# Design review: a minibinder against a FeoA-like protein

The target is ferrous iron transporter FeoA-like domain-containing protein.

Target sequence: MQTLREAKCGQTVTVVKITGEGATKRRIMDMGITKGTQIYIRKVAPLGDPVEVTVRGYELSIRKADAEIILVE

Starting binder sequence: MKKIIERIIKLAKELGGEFTPAIAPTALFDLDDEDEEFASELRKSFLSWYLKNKKKMKTLKEFHKYFIRFLRRFLRRWEKRQ

Predicted structure:
Amino acid sequence: MQTLREAKCGQTVTVVKITGEGATKRRIMDMGITKGTQIYIRKVAPLGDPVEVTVRGYELSIRKADAEIILVE
Amino acid sequence: MKKIIERIIKLAKELGGEFTPAIAPTALFDLDDEDEEFASELRKSFLSWYLKNKKKMKTLKEFHKYFIRFLRRFLRRWEKRQ
């Protein structure tokens, strides 16, 4: 189990849980990223920030701080 | 019209061809708004609208037209609830 920030380009991972609290967790869940959601890692910019993904049929760029609270397998 | 909606529309116009369907979800995800309920509802409504309608928008001009229309409709509905 790892965070989304640590996932490698080309992998598809599955959300295990979102740690964090408050607004950051809400923003992530509002975008349809919840337990069981599959996320494809399209690109990881230098220094691991941002992580560019495809999720639920749309593309999203996720900053490192947000990616770190999304646990995946 | 709420200032957040105006800023999003302005961003879309300023970026023009660079404000694509690939960028719009991130713009809403990164939205920092004092009214957290408004921002949360906007993100959820956008996702529902986009997933239902993305195949109907074949050009960038169509996306911009319908995205701005979505934003204005969302704001009208929100204001009626207040």

All structures and binding outcomes described here are computed predictions, not measurements.

## Trial 1: D30S and R43P

The D30S, R43P variant is predicted to bind the target far worse, and the starting design remains the parent sequence. Binder D30 forms salt bridges with target R27 and R63, while binder R43 pairs with target D30 and lies against target R27 and M31. The variant has no reliable bound structure. It removes both charges and puts a proline in helix 3, and either substitution could be responsible.

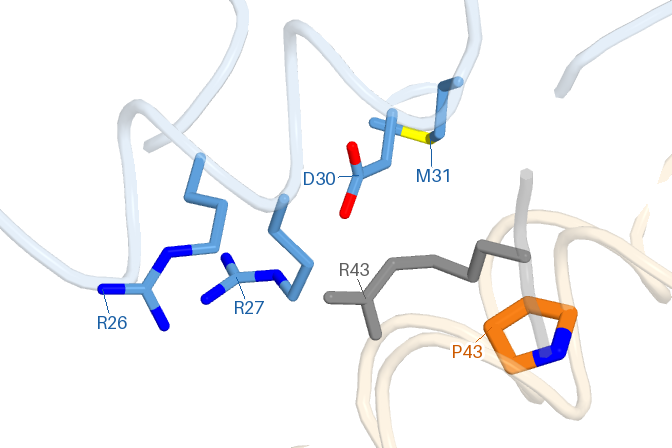
Binder R43P, with the old side chain in gray, the new one in orange, and target R26, R27, D30 and M31 in blue. Here and below, any dashes link polar atoms that lie close in one sampled model; the text counts only contacts that most of the models share.

## Trial 2: A22K and K44R

A22K with K44R is a predicted gain for binding, and both enter the parent sequence. In a binder loop, K22 rests against target E59, which alanine only grazed. In helix 3, R44 keeps the lysine's contact with target D30 and adds a salt bridge. Binder L51 also reaches target Y58. These additions seem to outweigh placing K22 near target R42 and R44 near target R26, though neither substitution can be credited alone.

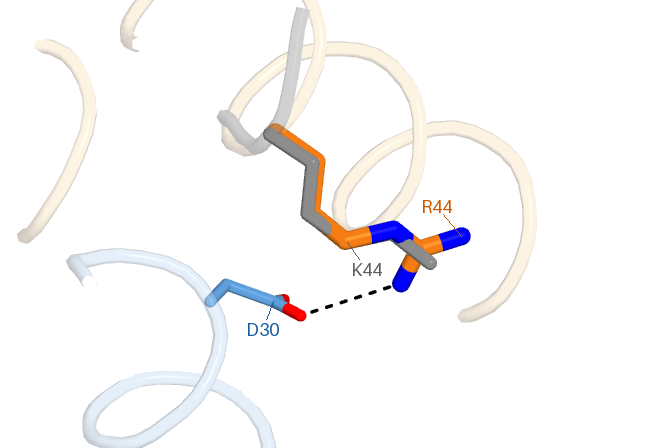
Binder K44R beside target D30.

## Trial 3: L47K

With L47K, the binder is expected to hold the target far less firmly, so leucine stays. Binder L47 projects from helix 3 onto target M31 and Y58, whereas the lysine variant cannot be placed with confidence. The likely cost is burying a charge against a largely nonpolar patch.

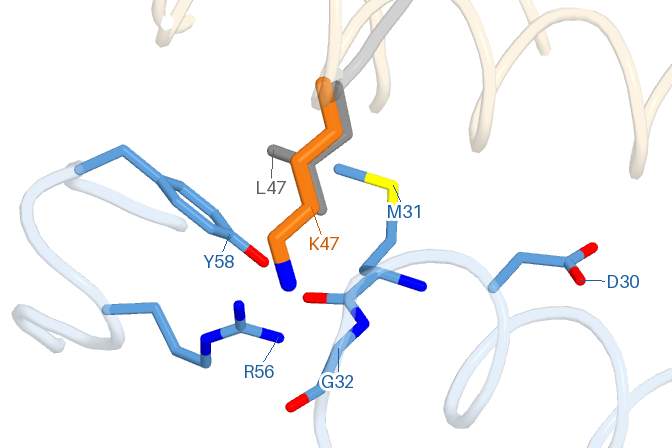
Binder L47K overlaid on the parent pose, with target D30, M31, G32, R56 and Y58.

## Trial 4: P25Q

The P25Q variant is modelled as binding far worse and is dropped. Binder P25, in helix 2, sits against target Y58. Glutamine keeps that contact and adds target L60, but binder F29 loses L60 and binder T26 loses its hydrogen bond to the target S61 backbone. Binder K22 trades target E59 for a salt bridge with target E52. The longer side chain may be displacing its neighbours.

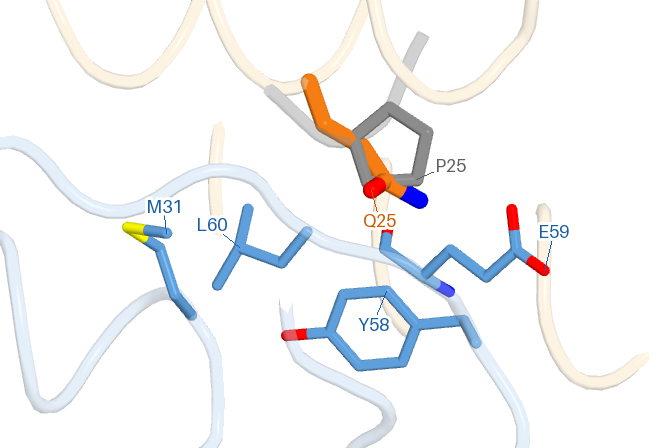
Binder P25Q with target M31, Y58, E59 and L60.

## Trial 5: F29R

F29R is a large predicted loss for binding, and the parent sequence stands. Binder F29, in helix 2, nestles among target R27, I28, M31, L60 and D66, with a backbone hydrogen bond to R27. No dependable complex emerges with arginine, whose charged tip presumably suits the hydrophobic part of this pocket poorly.

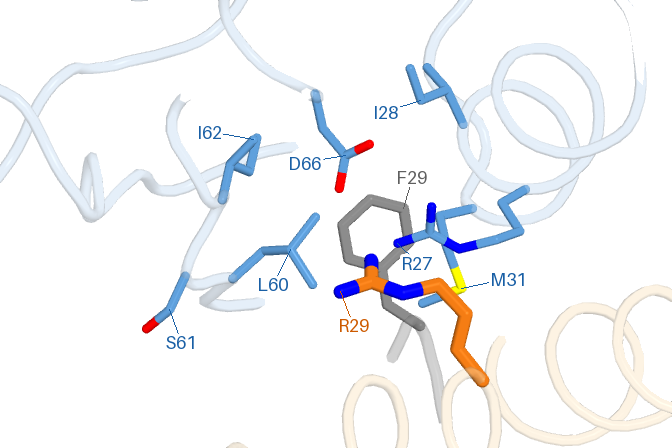
Binder F29R overlaid on the parent pose, with target R27, I28, M31, L60 and D66.

## Trial 6: E36P and L47I

With E36P and L47I, the binder is predicted to hold the target far less firmly, and the pair is set aside. Binder E36 contacts target A23 in the parent, while proline only brushes target R26. Binder I47 still meets target M31 and Y58. The pose shifts: binder K22 gains target E52, L60 and S61, but binder P25 leaves target Y58 and binder F29 leaves target R27. This trial alone cannot assign the shift to either substitution.

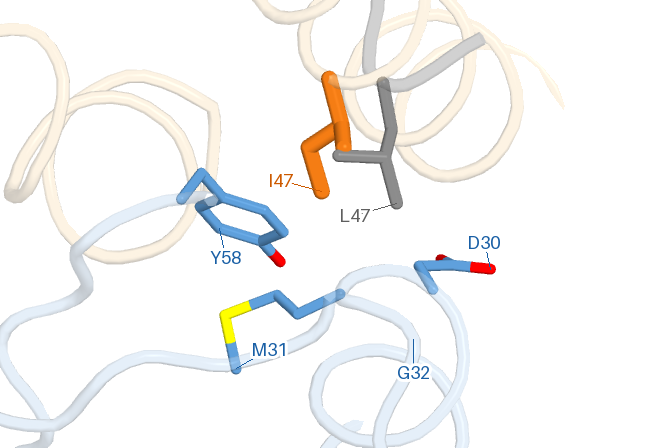
Binder L47I with target D30, M31, G32 and Y58.

## Trial 7: L47Y

The L47Y variant is expected to bind far worse and is not kept. Leucine's fit against target M31 and Y58 gives way to an uncertain binding mode. Tyrosine's rigid ring and polar hydroxyl may be hard to accommodate there.

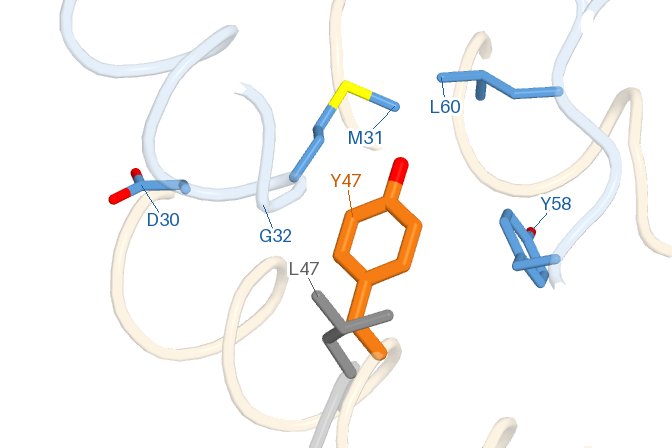
Binder L47Y with target D30, M31, G32, Y58 and L60.

## Trial 8: T26I and L47F

T26I with L47F is a large computed loss for binding, so neither is carried forward. Binder I26 touches target L60 and S61 but lacks the hydroxyl that bonds threonine to the S61 backbone. Binder F47 keeps target M31 and Y58 and adds G32 and R56. Meanwhile, binder R44 loses its salt bridge to target D30, and binder F29 loses target D66. The added packing apparently fails to repay the lost interactions.

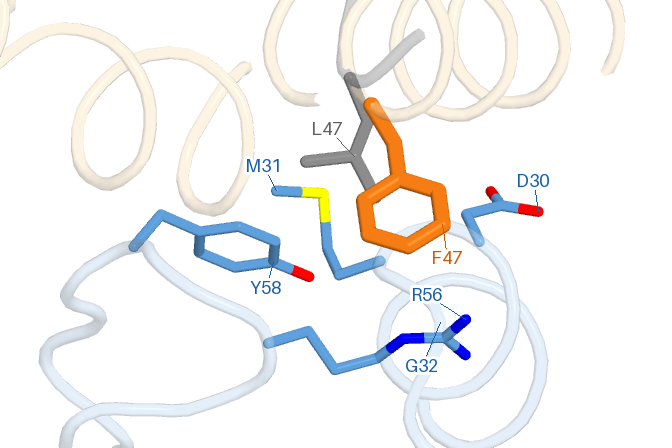
Binder L47F with target D30, M31, G32, R56 and Y58.

## Trial 9: E36H and L47R

With E36H and L47R, the modelled binder holds the target far less firmly, and the parent sequence is unchanged. Binder E36 ordinarily meets target A23, and binder L47 meets target M31 and Y58, but this variant has no trustworthy placement. By analogy with L47K, a charge at position 47 could suffice, although E36H may contribute.

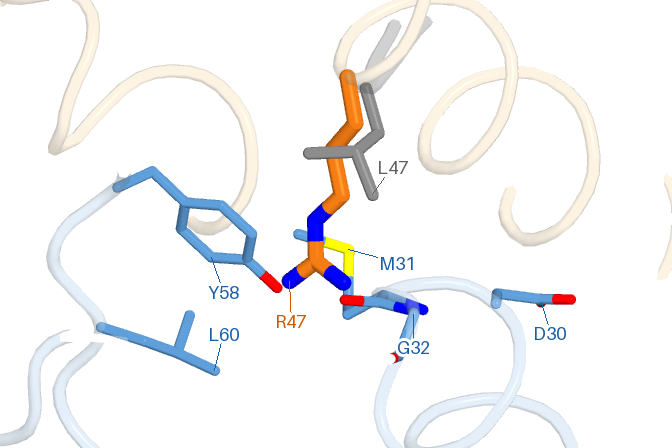
Binder L47R overlaid on the parent pose, with target D30, M31, G32, Y58 and L60.

## Trial 10: S40N

The S40N variant is predicted to bind worse, so serine stays. Binder S40, in helix 3, lies against target R26 and hydrogen-bonds to target D30. Asparagine touches both without making that bond, and binder R43 loses its salt bridge to the same aspartate. A small hydroxyl seems to fit this polar network better than a longer amide.

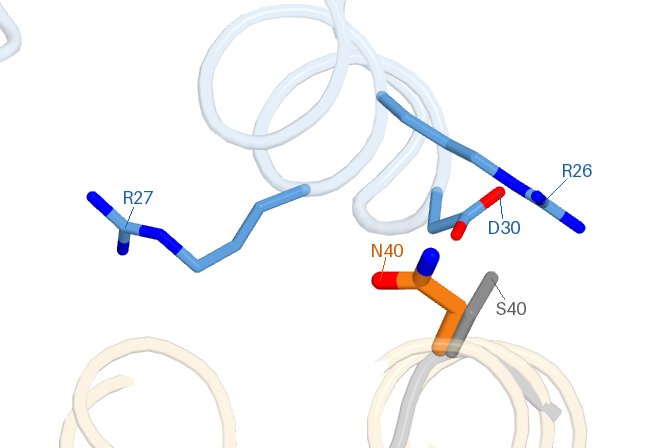
Binder S40N with target R26, R27 and D30.

## Trial 11: T26L

T26L is a large predicted loss for binding and is discarded. Leucine gives up threonine's hydrogen bond to the target S61 backbone and only skims target L60 and S61. Binder F29 also loses target L60, although binder E36 gains target R26. An exposed strand backbone offers polar partners that a hydrocarbon side chain cannot satisfy, which probably explains the preference for threonine.

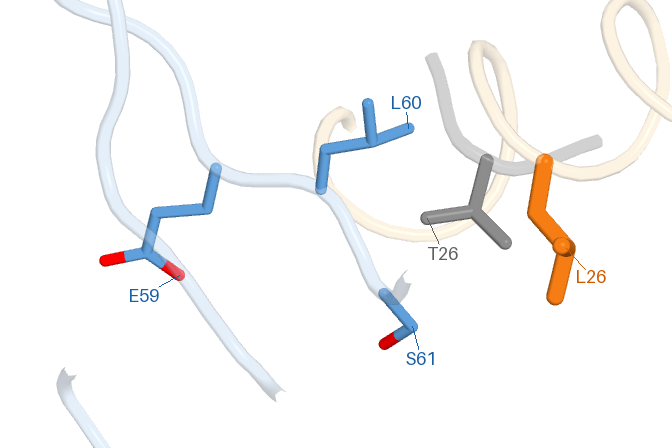
Binder T26L with target E59, L60 and S61.

## Trial 12: L47W

With L47W, the binder is expected to hold the target far less firmly, and the parent sequence is retained. Tryptophan contacts target M31 and Y58 as leucine does, but binder L51 loses Y58. The bulky indole may disturb nearby packing, though the contacts do not fully explain so large a drop.

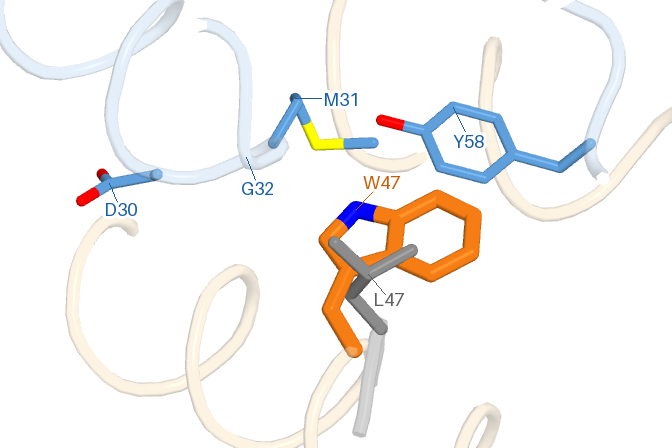
Binder L47W with target D30, M31, G32 and Y58.

## Trial 13: R43I and L47W

The R43I, L47W variant is computed to bind far worse and is dropped. Tryptophan alone is already unfavorable but still gives a defined complex, and adding R43I leaves none that is credible. Isoleucine cannot replace the salt bridge from binder R43 to target D30, which plausibly compounds the damage.

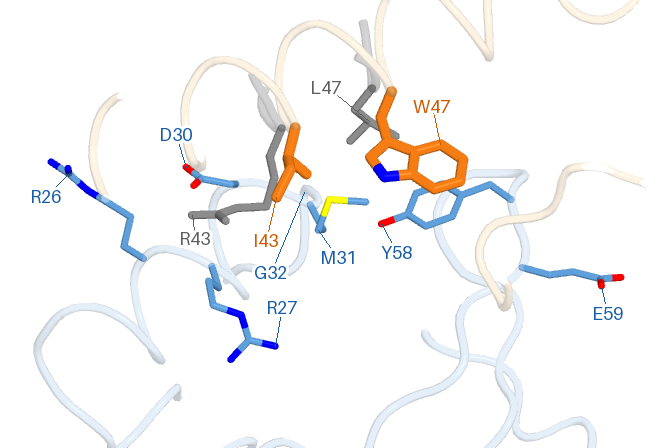
Binder R43I and L47W overlaid on the parent pose, with target R26, R27, D30, M31 and Y58.

## Trial 14: T26I and Y50I

T26I with Y50I is a large modelled loss for binding, and neither is kept. Binder I26 again touches target L60 and S61 without the hydrogen bond. In helix 3, binder Y50 rests on target Y58, whereas I50 finds no lasting partner, and binder L51 loses Y58 too. Both substitutions remove interactions with the target strand, so their shares are unresolved.

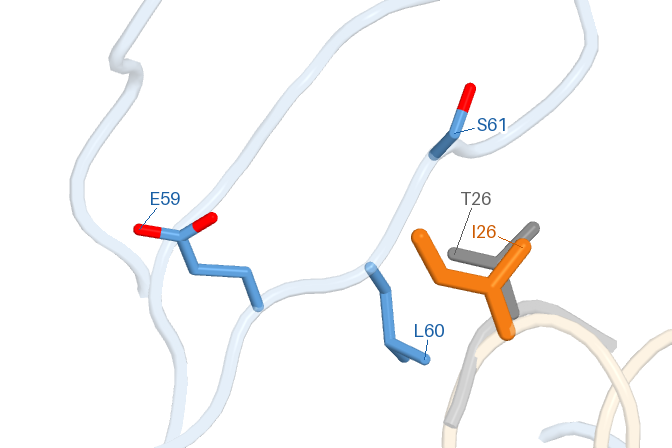
Binder T26I with target E59, L60 and S61.

## Trial 15: F29L and R43Y

With F29L and R43Y, the binder is predicted to hold the target far less firmly, leaving the parent sequence in place. Binder F29 and R43 both normally contact target R27 and M31, and the variant's position is too uncertain to read new contacts. Less pocket filling at 29, loss of the charge facing target D30, or both could account for this.

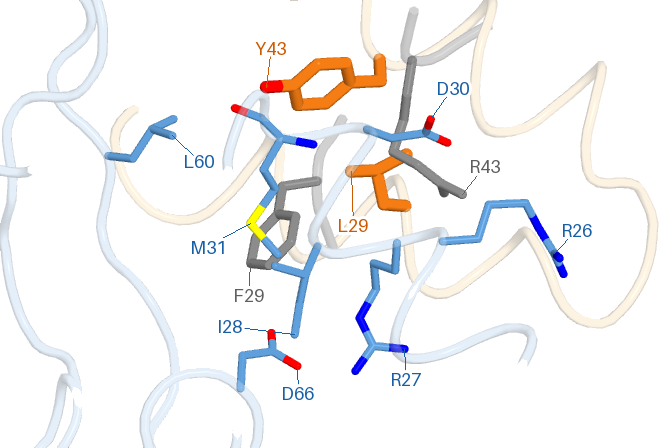
Binder F29L and R43Y with target R27, I28, D30, M31 and L60.

## Trial 16: F29V

The F29V variant is expected to bind worse, so phenylalanine stays. Valine preserves the backbone hydrogen bond to target R27 and the packing with R27, M31 and L60, but no longer reaches target I28 or D66. Binder K22 also slips off target E59. A small hydrophobic residue appears to maintain the binding mode while underfilling the pocket.

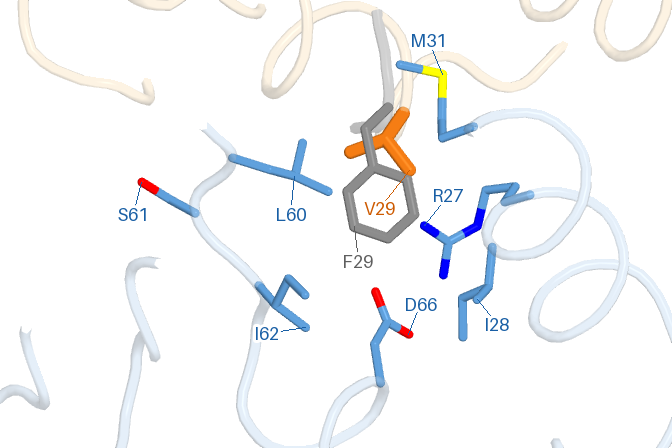
Binder F29V with target R27, I28, M31, L60 and D66.

## Trial 17: K22A and E36P

K22A with E36P is a large predicted loss for binding and is not adopted. The binder shifts so that A22 touches target L60 as well as E59 and forms a backbone-to-backbone hydrogen bond with target S61. Binder P36 exchanges the glutamate's contact with target A23 for a glancing one with R26. Binder P25 and T26 move onto target M31, while P25 loses target Y58 and binder F29 loses target R27. The resemblance to trial 6 suggests that the shared proline distorts helix 3.

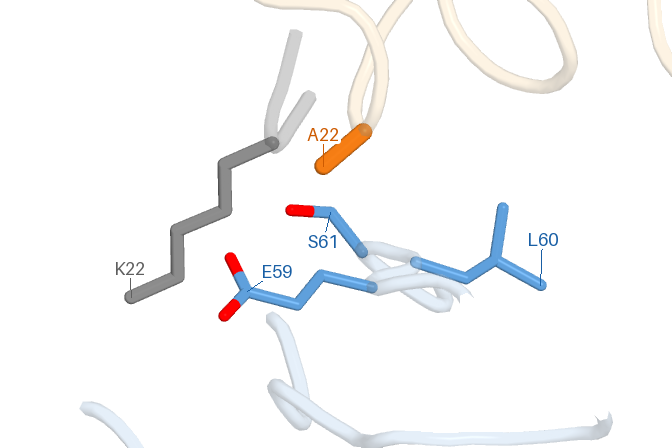
Binder K22A, with the old binder overlaid on the new pose, beside target E59, L60 and S61.

## Trial 18: L47I

With L47I, the binder is predicted to hold the target more firmly, and the substitution joins the parent sequence. Isoleucine contacts target M31 and Y58 just as leucine does, while binder L51 moves from target Y58 to R56. Different branching at the same size may improve the fit, though the contacts do not settle why. Trial 6 differs from this variant only by E36P, which points to the proline as the liability there.

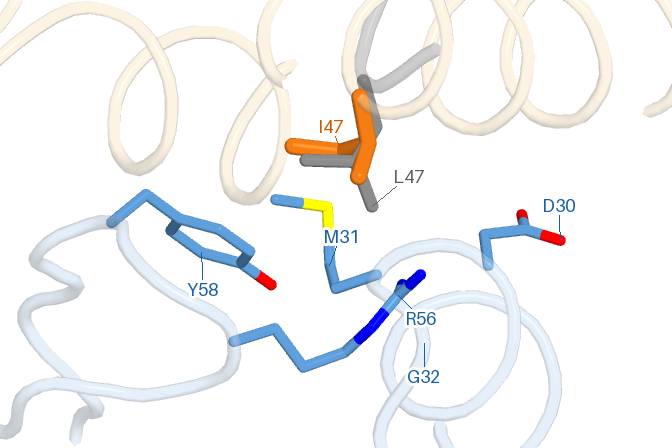
Binder L47I with target D30, M31, G32, R56 and Y58.

## Trial 19: F29L and L51N

The F29L, L51N variant is modelled as binding far worse, and neither substitution is retained. It removes the aromatic ring from the pocket around target I28, M31 and L60, and puts a shorter, polar residue where binder L51 meets target R56. No convincing complex results. Trial 15 also contains F29L and ends similarly, but that substitution is never tested alone.

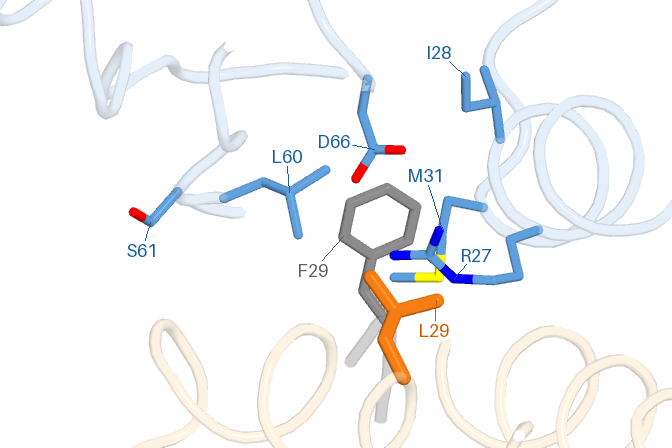
Binder F29L overlaid on the parent pose, with target R27, I28, M31, L60 and D66.

## The resulting design

The best design carries A22K, K44R and L47I. It is predicted to bind far better than the starting design, with a confidently modelled interface in which binder K22 also forms a salt bridge with target E59.

Final binder sequence: MKKIIERIIKLAKELGGEFTPKIAPTALFDLDDEDEEFASELRRSFISWYLKNKKKMKTLKEFHKYFIRFLRRFLRRWEKRQ

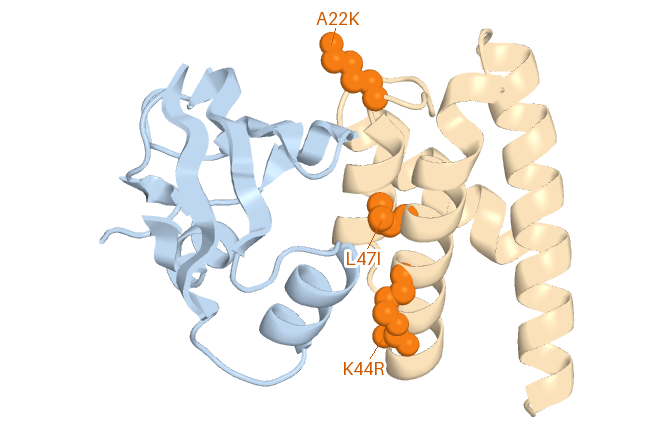
The whole final complex, with the target in pale blue, the binder in pale orange, and the side chains that differ from the start as orange spheres.

## What this target wants from a binder

The predictions favor closely fitted hydrophobic side chains around target M31. At binder position 29, phenylalanine does best among the residues tried, spanning target I28, M31 and L60. At binder position 47, facing target M31 and Y58, they favor a medium aliphatic residue, with isoleucine ahead of leucine.

Along the target strand, the favored binder has a compact P25 and an aromatic Y50 against target Y58, with the T26 hydroxyl bonded to the target S61 backbone. Binder K22 pairs with target E59, and binder L51 rests on nearby target R56. Binder K54 bonds to the target G57 backbone, although its importance is untested.

On the target's helical side, the models favor surrounding target D30 with a small hydrogen-bond donor, binder S40, and the positive charges of binder R43 and R44. The binder's own D30 complements target R27 and R63. These charged positions change only alongside others, so their individual contributions remain uncertain.

The predictions argue against positive charge at binder positions 29 and 47, aromatic rings at 47, a smaller residue at 29, purely hydrophobic residues at 26, longer amides at 25 and 40, and proline in helix 3. They favor packing changes that leave the existing hydrogen bonds and salt bridges intact.